# Mutating a nanobody against a haloacid dehalogenase-like hydrolase

The target is a haloacid dehalogenase-like family hydrolase from Bacilli.

Target sequence: MTYKNIVFELDGTLYDHQLPFKRSVEKCFPTLDIQQIDNIYKRFRYWSDVAFPKYTKKFISIEQLRIFRCQKTIEEFGIDSISRTEALDFQADYE

Starting nanobody, numbered sequentially along the chain: QVQLVESGGGSVQAGGSLRLSCAASGTIFNINALGWFRQAPGKEREGVAALKVIGDDTYYADSVKGRFTVSLDNAKNTVYLQMNSLKPEDTALYYCAADVRFSRRPLLPESYDYWGQGTQVTVSA

Structure prediction before any mutation:
């Protein structure tokens, strides 16, 4: 199985489109530079891949993975930190 | 609802080594980071080393870099602090702490929600 299949299951998305992701970023994190959305999405996928082995080994929950990837991504693009609640709200909107 | 139990403290001569352990139990899937802190008599509690549970990022106070190593055994839910080249100024009560709020600053005591009772480390000259 490839990382694409892994990200697909974790995200719950069958569509490799950035549009739903972009809309949720604009809504939840309006201070981010949306012109960087391609790079933001690439980092979001990267951090998902970093956490995935611990999730499949049952060391972390899906919720921990979702919070982690959101926090790491958003911090790279200029937001100092986001709360657990903010990360989960993004995940719920994105889905 | 996280319980933390430290062990491995003791007395050692300067230049020696000790390994501290901290076993975590309870609602451990909420833990973002595990940290080691210390407090000498009359001083404020200070961050020593910390580890993010995902991604394995580690953080160290300048005073211990190169001497101390933090690590995590996911299967045992136990974080370790390997302390080498110990100095008398490392003498303190050492605490394990858990961050469940996903705070950004892992060496600050304010980032941590749950604390152990502490284990004493004494380094004689």
């Amino acid at each position: 199985m490839t990382y694409k299949n892994i990200v697909f299951e974790l995200d719950g998305t069958l569509y490799d489109h950035q549009l739903p992701f972009k809309r949720s970023v604009e809504k939840c994190f309006p201070t981010l530079d949306i012109q960087q959305i391609d790079n933001i999405y690439k980092r979001f996928r990267y951090w998902s891949d970093v956490a995935f082995p611990k999730y499949t080994k049952k060391f972390i929950s899906i919720e921990q993975l979702r919070i982690f990837r959101c926090q790491k991504t958003i911090e790279e693009f200029g937001i100092d930190s986001i709360s657990r609640t903010e990360a989960l709200d993004f995940q719920a909107d994105y889905e | 609802q996280v319980q933390l139990v430290e062990s491995g403290g003791g007395s050692v001569q300067a230049g020696g080594s000790l390994r501290l352990s901290c076993a975590a139990s309870g609602t451990i899937f909420n833990i973002n980071a595990l940290g080691w802190f210390r407090q000498a008599p009359g001083k404020e509690r200070e961050g020593v080393a910390a580890l993010k549970v995902i991604g394995d990022d580690t953080y160290y106070a300048d005073s211990v870099k190169g001497r101390f190593t933090v690590s995590l055994d996911n299967a045992k839910n136990t974080v370790y602090l390997q302390m080498n080249s110990l100095k008398p100024e490392d003498t303190a009560l050492y605490y394990c702490a858990a961050d469940v709020r996903f705070s950004r600053r892992p060496l600050l005591p304010e980032s941590y929600d749950y604390w152990g009772q502490g284990t004493q480390v004494t380094v004689s000259a």

All structures and outcomes here are predictions from a model, and none has been checked by experiment.

## Step 1: I54L

The I54L variant's predicted engagement with the target fades. In the parent sequence, I54 of CDR2 nestles against the target's A51, I60, Q64 and F68. With leucine, the model cannot place the binder reliably. Leucine is just as hydrophobic but branches farther from the backbone, so shape probably matters here. I54 stays.

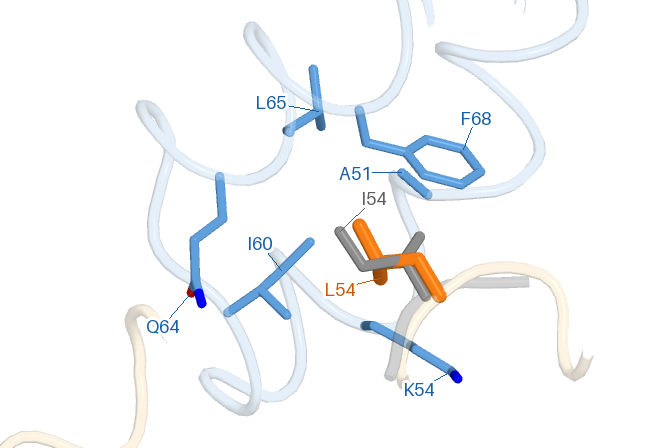
I54L near the target's A51, I60, Q64 and F68, with the old side chain gray, the new one orange and target residues blue. The close-ups each come from a single predicted structure, whose polar contacts are dashed; the discussion ignores those that don't recur across predictions.

## Step 2: F102T

Per the model, binding moves downward after F102T, relative to the parent sequence. F102, in CDR3, lies against the target's I67 and Q71, and its backbone hydrogen-bonds to Q71. The threonine variant has no dependable pose, perhaps because so small a side chain cannot cover that surface. It is set aside.

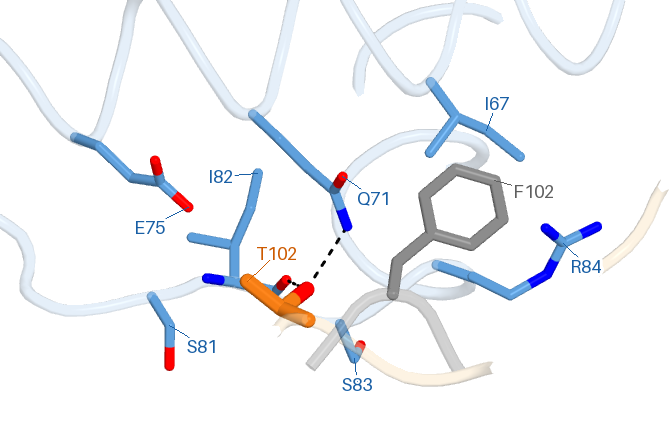
F102T with the target's I67, Q71 and R84.

## Step 3: F102K

The takeaway for F102K is that predicted binding deteriorates, and again the binder's placement is uncertain. Lysine has length, but it is flexible and charged. Both replacements lack a broad, flat face, which suggests that the target's I67 and Q71 suit a ring. The binder keeps F102.

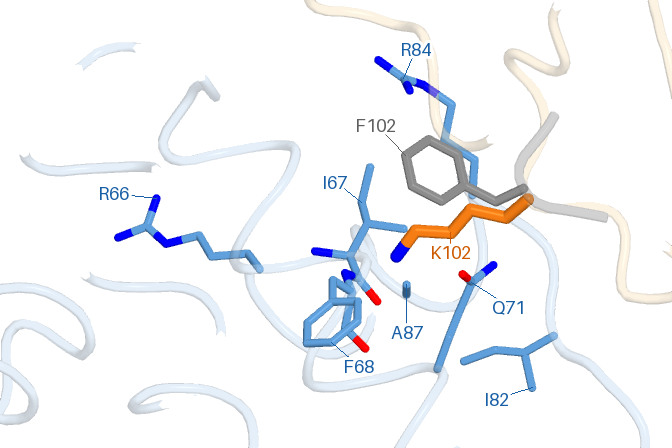
F102K, laid onto the earlier design's pose, near the target's I67, F68, Q71 and R84.

## Step 4: D57T

For D57T, we'd expect weaker binding than the parent's. D57, in CDR2, forms a salt bridge with the target's K72, which neutral threonine cannot reproduce. The lost charge pair is a plausible cause, though the variant yields no trustworthy pose to inspect. D57 remains.

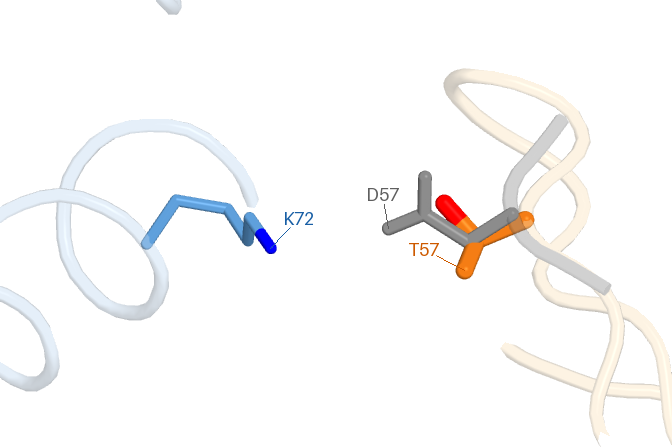
D57T beside the target's K72.

## Step 5: N30W

If the binder undergoes N30W, the complex is predicted to form less readily. N30, in CDR1, hydrogen-bonds to the target's R84. Tryptophan puts a bulky double ring in place of a small amide and may simply not fit. The model settles on no convincing arrangement, and the parent sequence is unchanged.

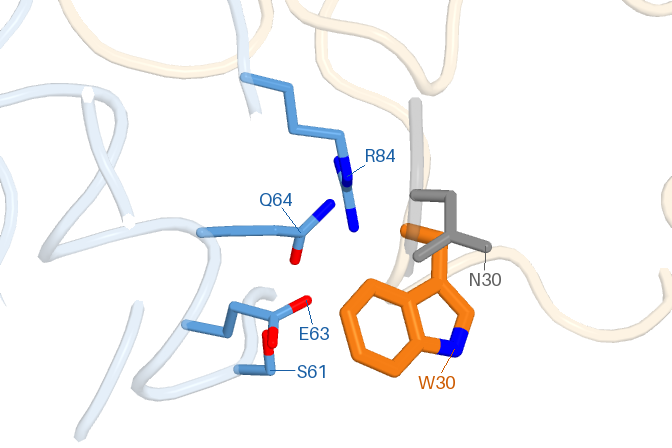
N30W near the target's S61, E63, Q64 and R84.

## Step 6: F29L

With F29L, modelled engagement with the target intensifies. F29, in CDR1, rests on the target's F59 and I60, with a backbone hydrogen bond to Q64. L29 keeps both packing partners, adds the target's S61, and trades the Q64 bond for one between its backbone and that of S61. The smaller hydrophobic side chain may let the two loops sit closer. This variant becomes the parent sequence.

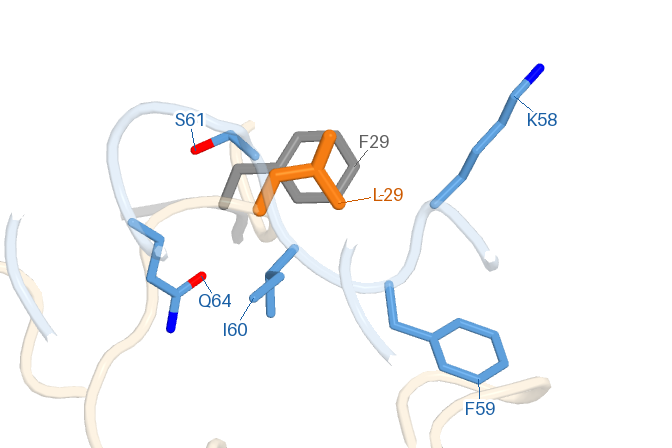
F29L with the target's F59, I60, S61 and Q64.

## Step 7: I31T

After I31T, computed binding moves neither up nor down appreciably. Both residues at this CDR1 position hydrogen-bond to the target's Q64 through the backbone. A backbone contact can survive a change of side chain, which probably explains the tolerance. With no gain, I31 stays.

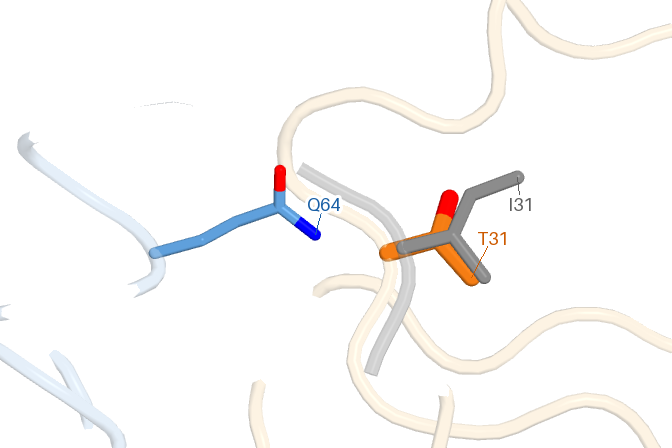
I31T beside the target's Q64.

## Step 8: N30T

Here's the takeaway for N30T: predicted binding improves greatly. In the current parent, N30 hydrogen-bonds to the target's S61, whereas T30 only grazes Q64. The gains appear elsewhere: the binder's L29 makes a new backbone hydrogen bond to S61, and its F102 now packs against the target's R84. A compact residue at 30 may help by letting other residues settle into place. N30T joins F29L in the parent sequence.

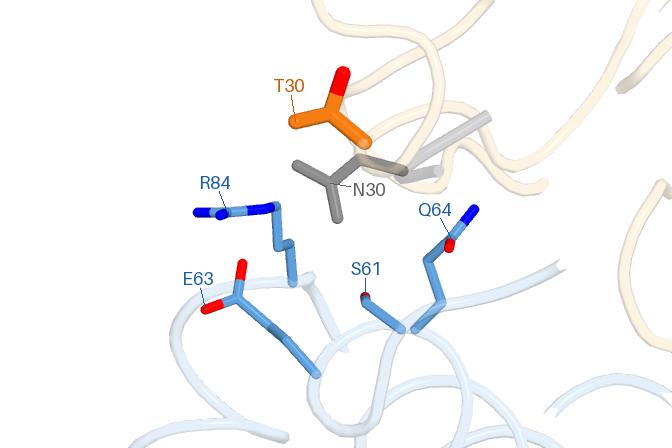
N30T near the target's S61, Q64 and R84.

## Step 9: R104K

We'd expect R104K to bind about as well as the parent. R104, in CDR3, leans on the target's S81. Lysine keeps that contact and the positive charge, and adds a salt bridge to the target's E75. Exposed charge pairs often gain little because both partners must shed water, which may apply here. R104 is retained.

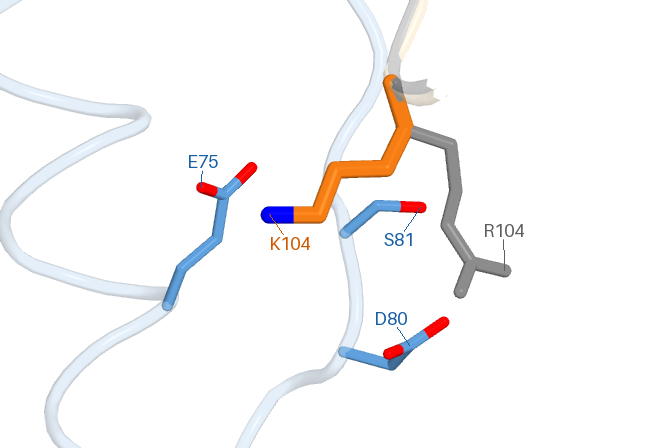
R104K with the target's E75, D80 and S81.

## Step 10: G55I

With G55I, the complex should form more readily, according to the model. G55, in CDR2, has no side chain and scarcely reaches the target's F68. Isoleucine packs against both F68 and the target's V50, probably burying hydrophobic surface that glycine left uncovered. The parent sequence now carries F29L/N30T/G55I.

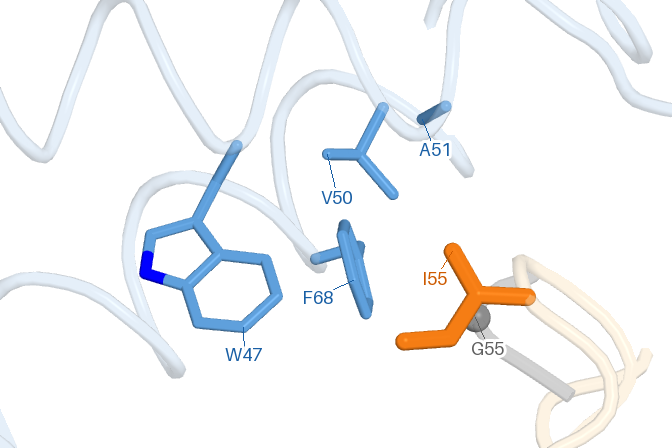
G55I near the target's W47, V50, A51 and F68.

## Step 11: F102T

In this newer background, the F102T variant's predicted engagement fades sharply. F102 by now packs against the target's Q64, I67, Q71 and R84, besides its backbone bond to Q71. T102 offers only a hydrogen bond to Q71. The binder's L29 also shifts a backbone bond from the target's S61 to Q64. One polar contact apparently cannot replace the ring's broad packing, so F102 stays.

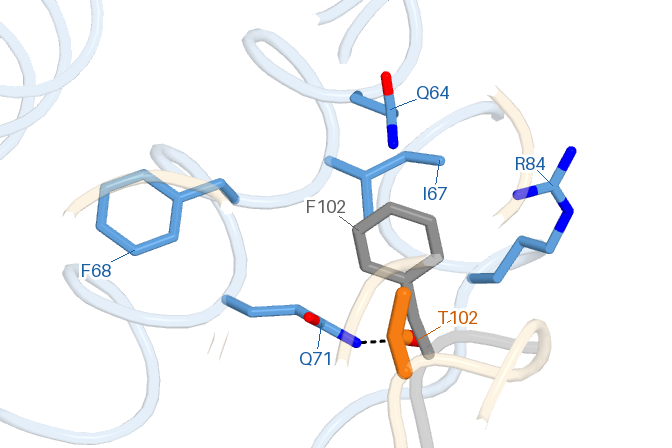
F102T with the target's Q64, I67, Q71 and R84.

## Step 12: D56E

Per the model, D56E leaves binding roughly where it was. D56, in CDR2, forms a salt bridge with the target's K54. The longer glutamate preserves it and adds packing on that lysine, while the binder's I54 loses touch with the target's Q64. These changes may offset each other. The parent keeps D56.

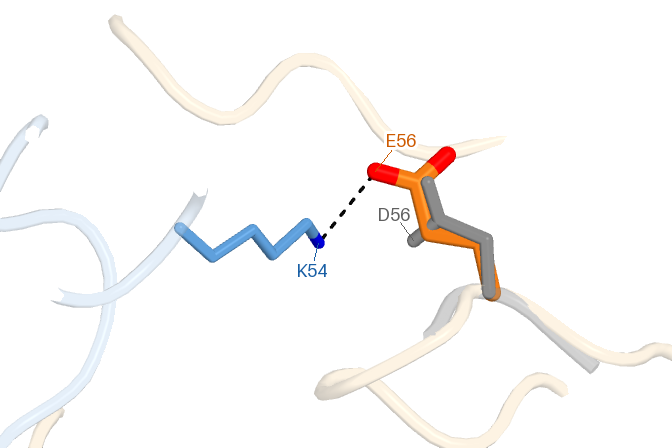
D56E beside the target's K54.

## Step 13: V100H

The takeaway for V100H is a steep deterioration in predicted binding. V100, in CDR3, hardly contacts the target's R84, while histidine packs against it and makes a backbone hydrogen bond to it. These added contacts do not explain the result. Valine might support the shape of CDR3, but that is conjecture. The mutation is dropped.

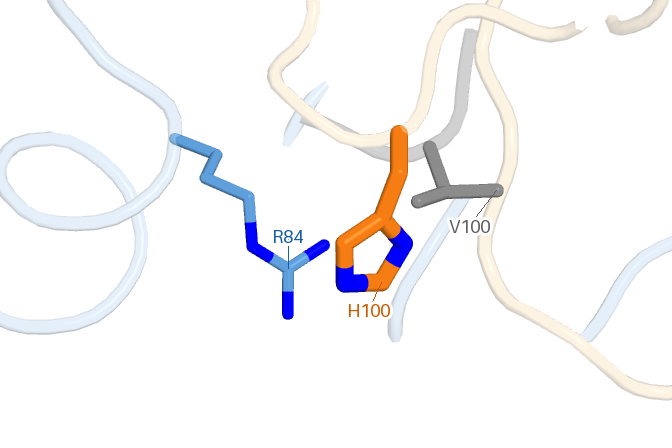
V100H beside the target's R84.

## Step 14: R101Q

For R101Q, expected binding is on par with the parent's. Arginine and glutamine at this CDR3 position both just brush the target's R84. Removing a positive charge near another might seem helpful, but so marginal a contact appears to leave little to gain. R101 remains.

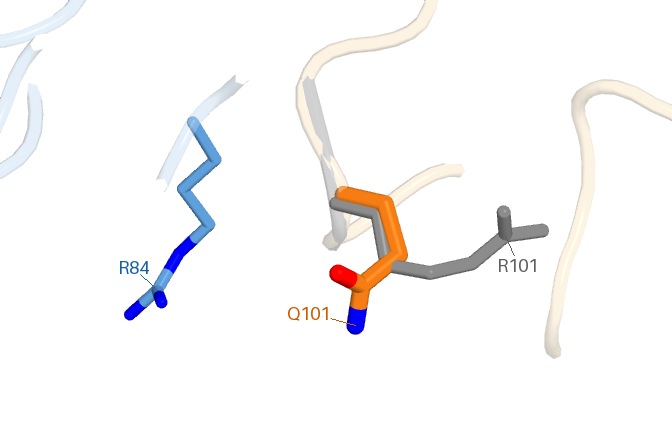
R101Q beside the target's R84.

## Step 15: R104N

If the binder undergoes R104N, the complex is predicted to form about as readily. In the current parent, R104 packs on the target's S81, forms a salt bridge with its D80 and hydrogen-bonds to the D80 backbone. Asparagine keeps only the S81 contact. Together with R104K, this suggests that charge pairing here contributes little. The parent is unchanged.

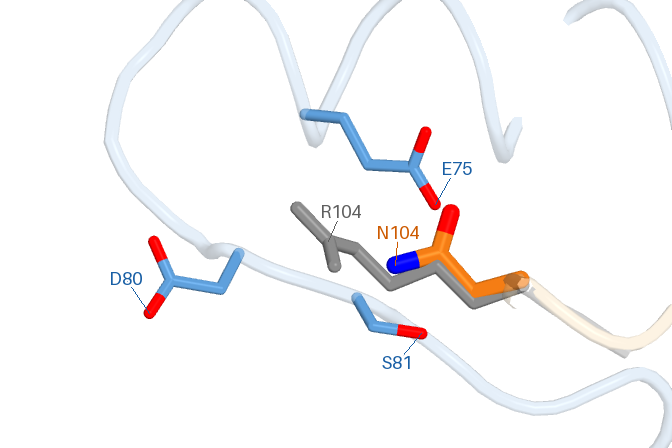
R104N with the target's E75, D80 and S81.

## Step 16: R101F

The R101F variant's modelled engagement falls off markedly. Like arginine, phenylalanine only skims the target's R84, and the binder's I54 loses its packing on the target's Q64. That loss also accompanied the harmless D56E, so the contacts leave the large drop unexplained. Since glutamine is tolerated, position 101 may prefer a flexible polar residue. R101 stays.

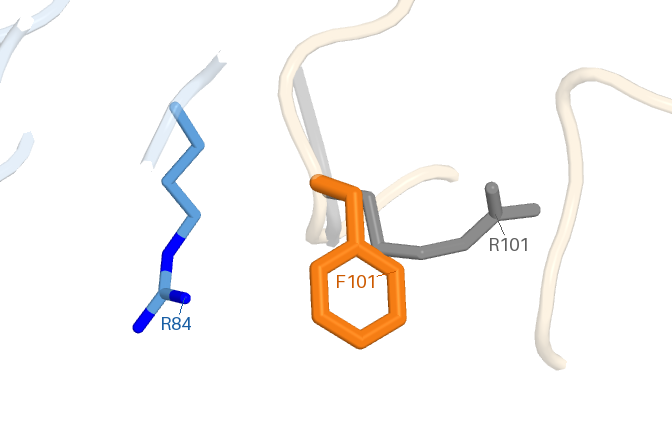
R101F beside the target's R84.

## Step 17: T30H

Relative to the parent, computed binding moves downward after T30H. Both residues make only glancing contact with the target's Q64, and the binder's I28 gains a backbone hydrogen bond to Q64. Those contacts do not account for the decline, but the results with tryptophan, asparagine and threonine also point to a preference for a compact side chain. T30 is kept.

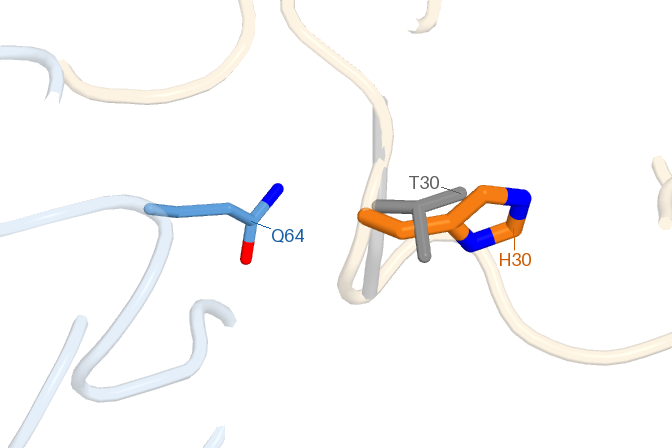
T30H beside the target's Q64.

## The final design and what the target wants

The best design overall is F29L/N30T/G55I. It is predicted to bind far better than the starting nanobody, and its interface is modelled with confidence.

Final sequence: QVQLVESGGGSVQAGGSLRLSCAASGTILTINALGWFRQAPGKEREGVAALKVIIDDTYYADSVKGRFTVSLDNAKNTVYLQMNSLKPEDTALYYCAADVRFSRRPLLPESYDYWGQGTQVTVSA

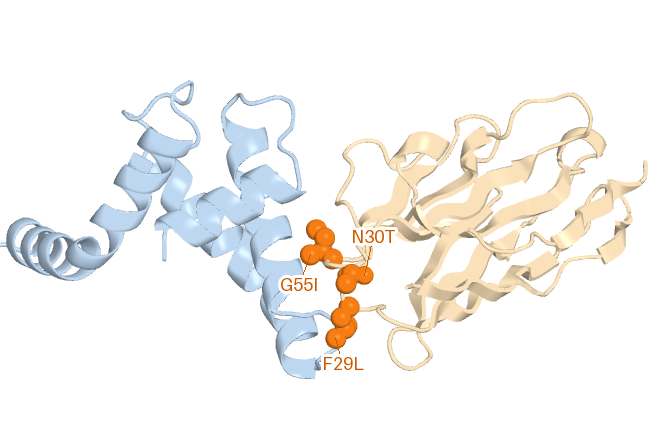
The final complex, with the target pale blue, the binder pale orange and the side chains that differ from the start as orange spheres.

The predictions favor hydrophobic side chains of particular shapes. In CDR2, isoleucines at 54 and 55 together cover the target's V50, A51, I60, Q64 and F68. In CDR3, phenylalanine at 102 spans the target's Q64, I67, Q71 and R84. In CDR1, leucine at 29 sits on the target's I60 and bonds through its backbone to S61, with a compact threonine next door at 30.

Polar contacts surround this packing. The backbones of the binder's I31 and V53 bond to the target's Q64 and K54, respectively, and the framework's N74 meets the target's K54 and F59. Either acidic residue at binder position 56 can pair with the target's K54. D57 also seems worth keeping, although its early salt bridge is absent from the final model. Binder positions 31 and 104 tolerate the substitutions tried.

The predictions argue against leucine at 54, threonine or lysine at 102, and rings at 30, 100 or 101. They also caution against choosing a mutation for its new contacts alone: V100H adds contacts and fares far worse, while N30T gives up its own hydrogen bond and brings the largest predicted gain.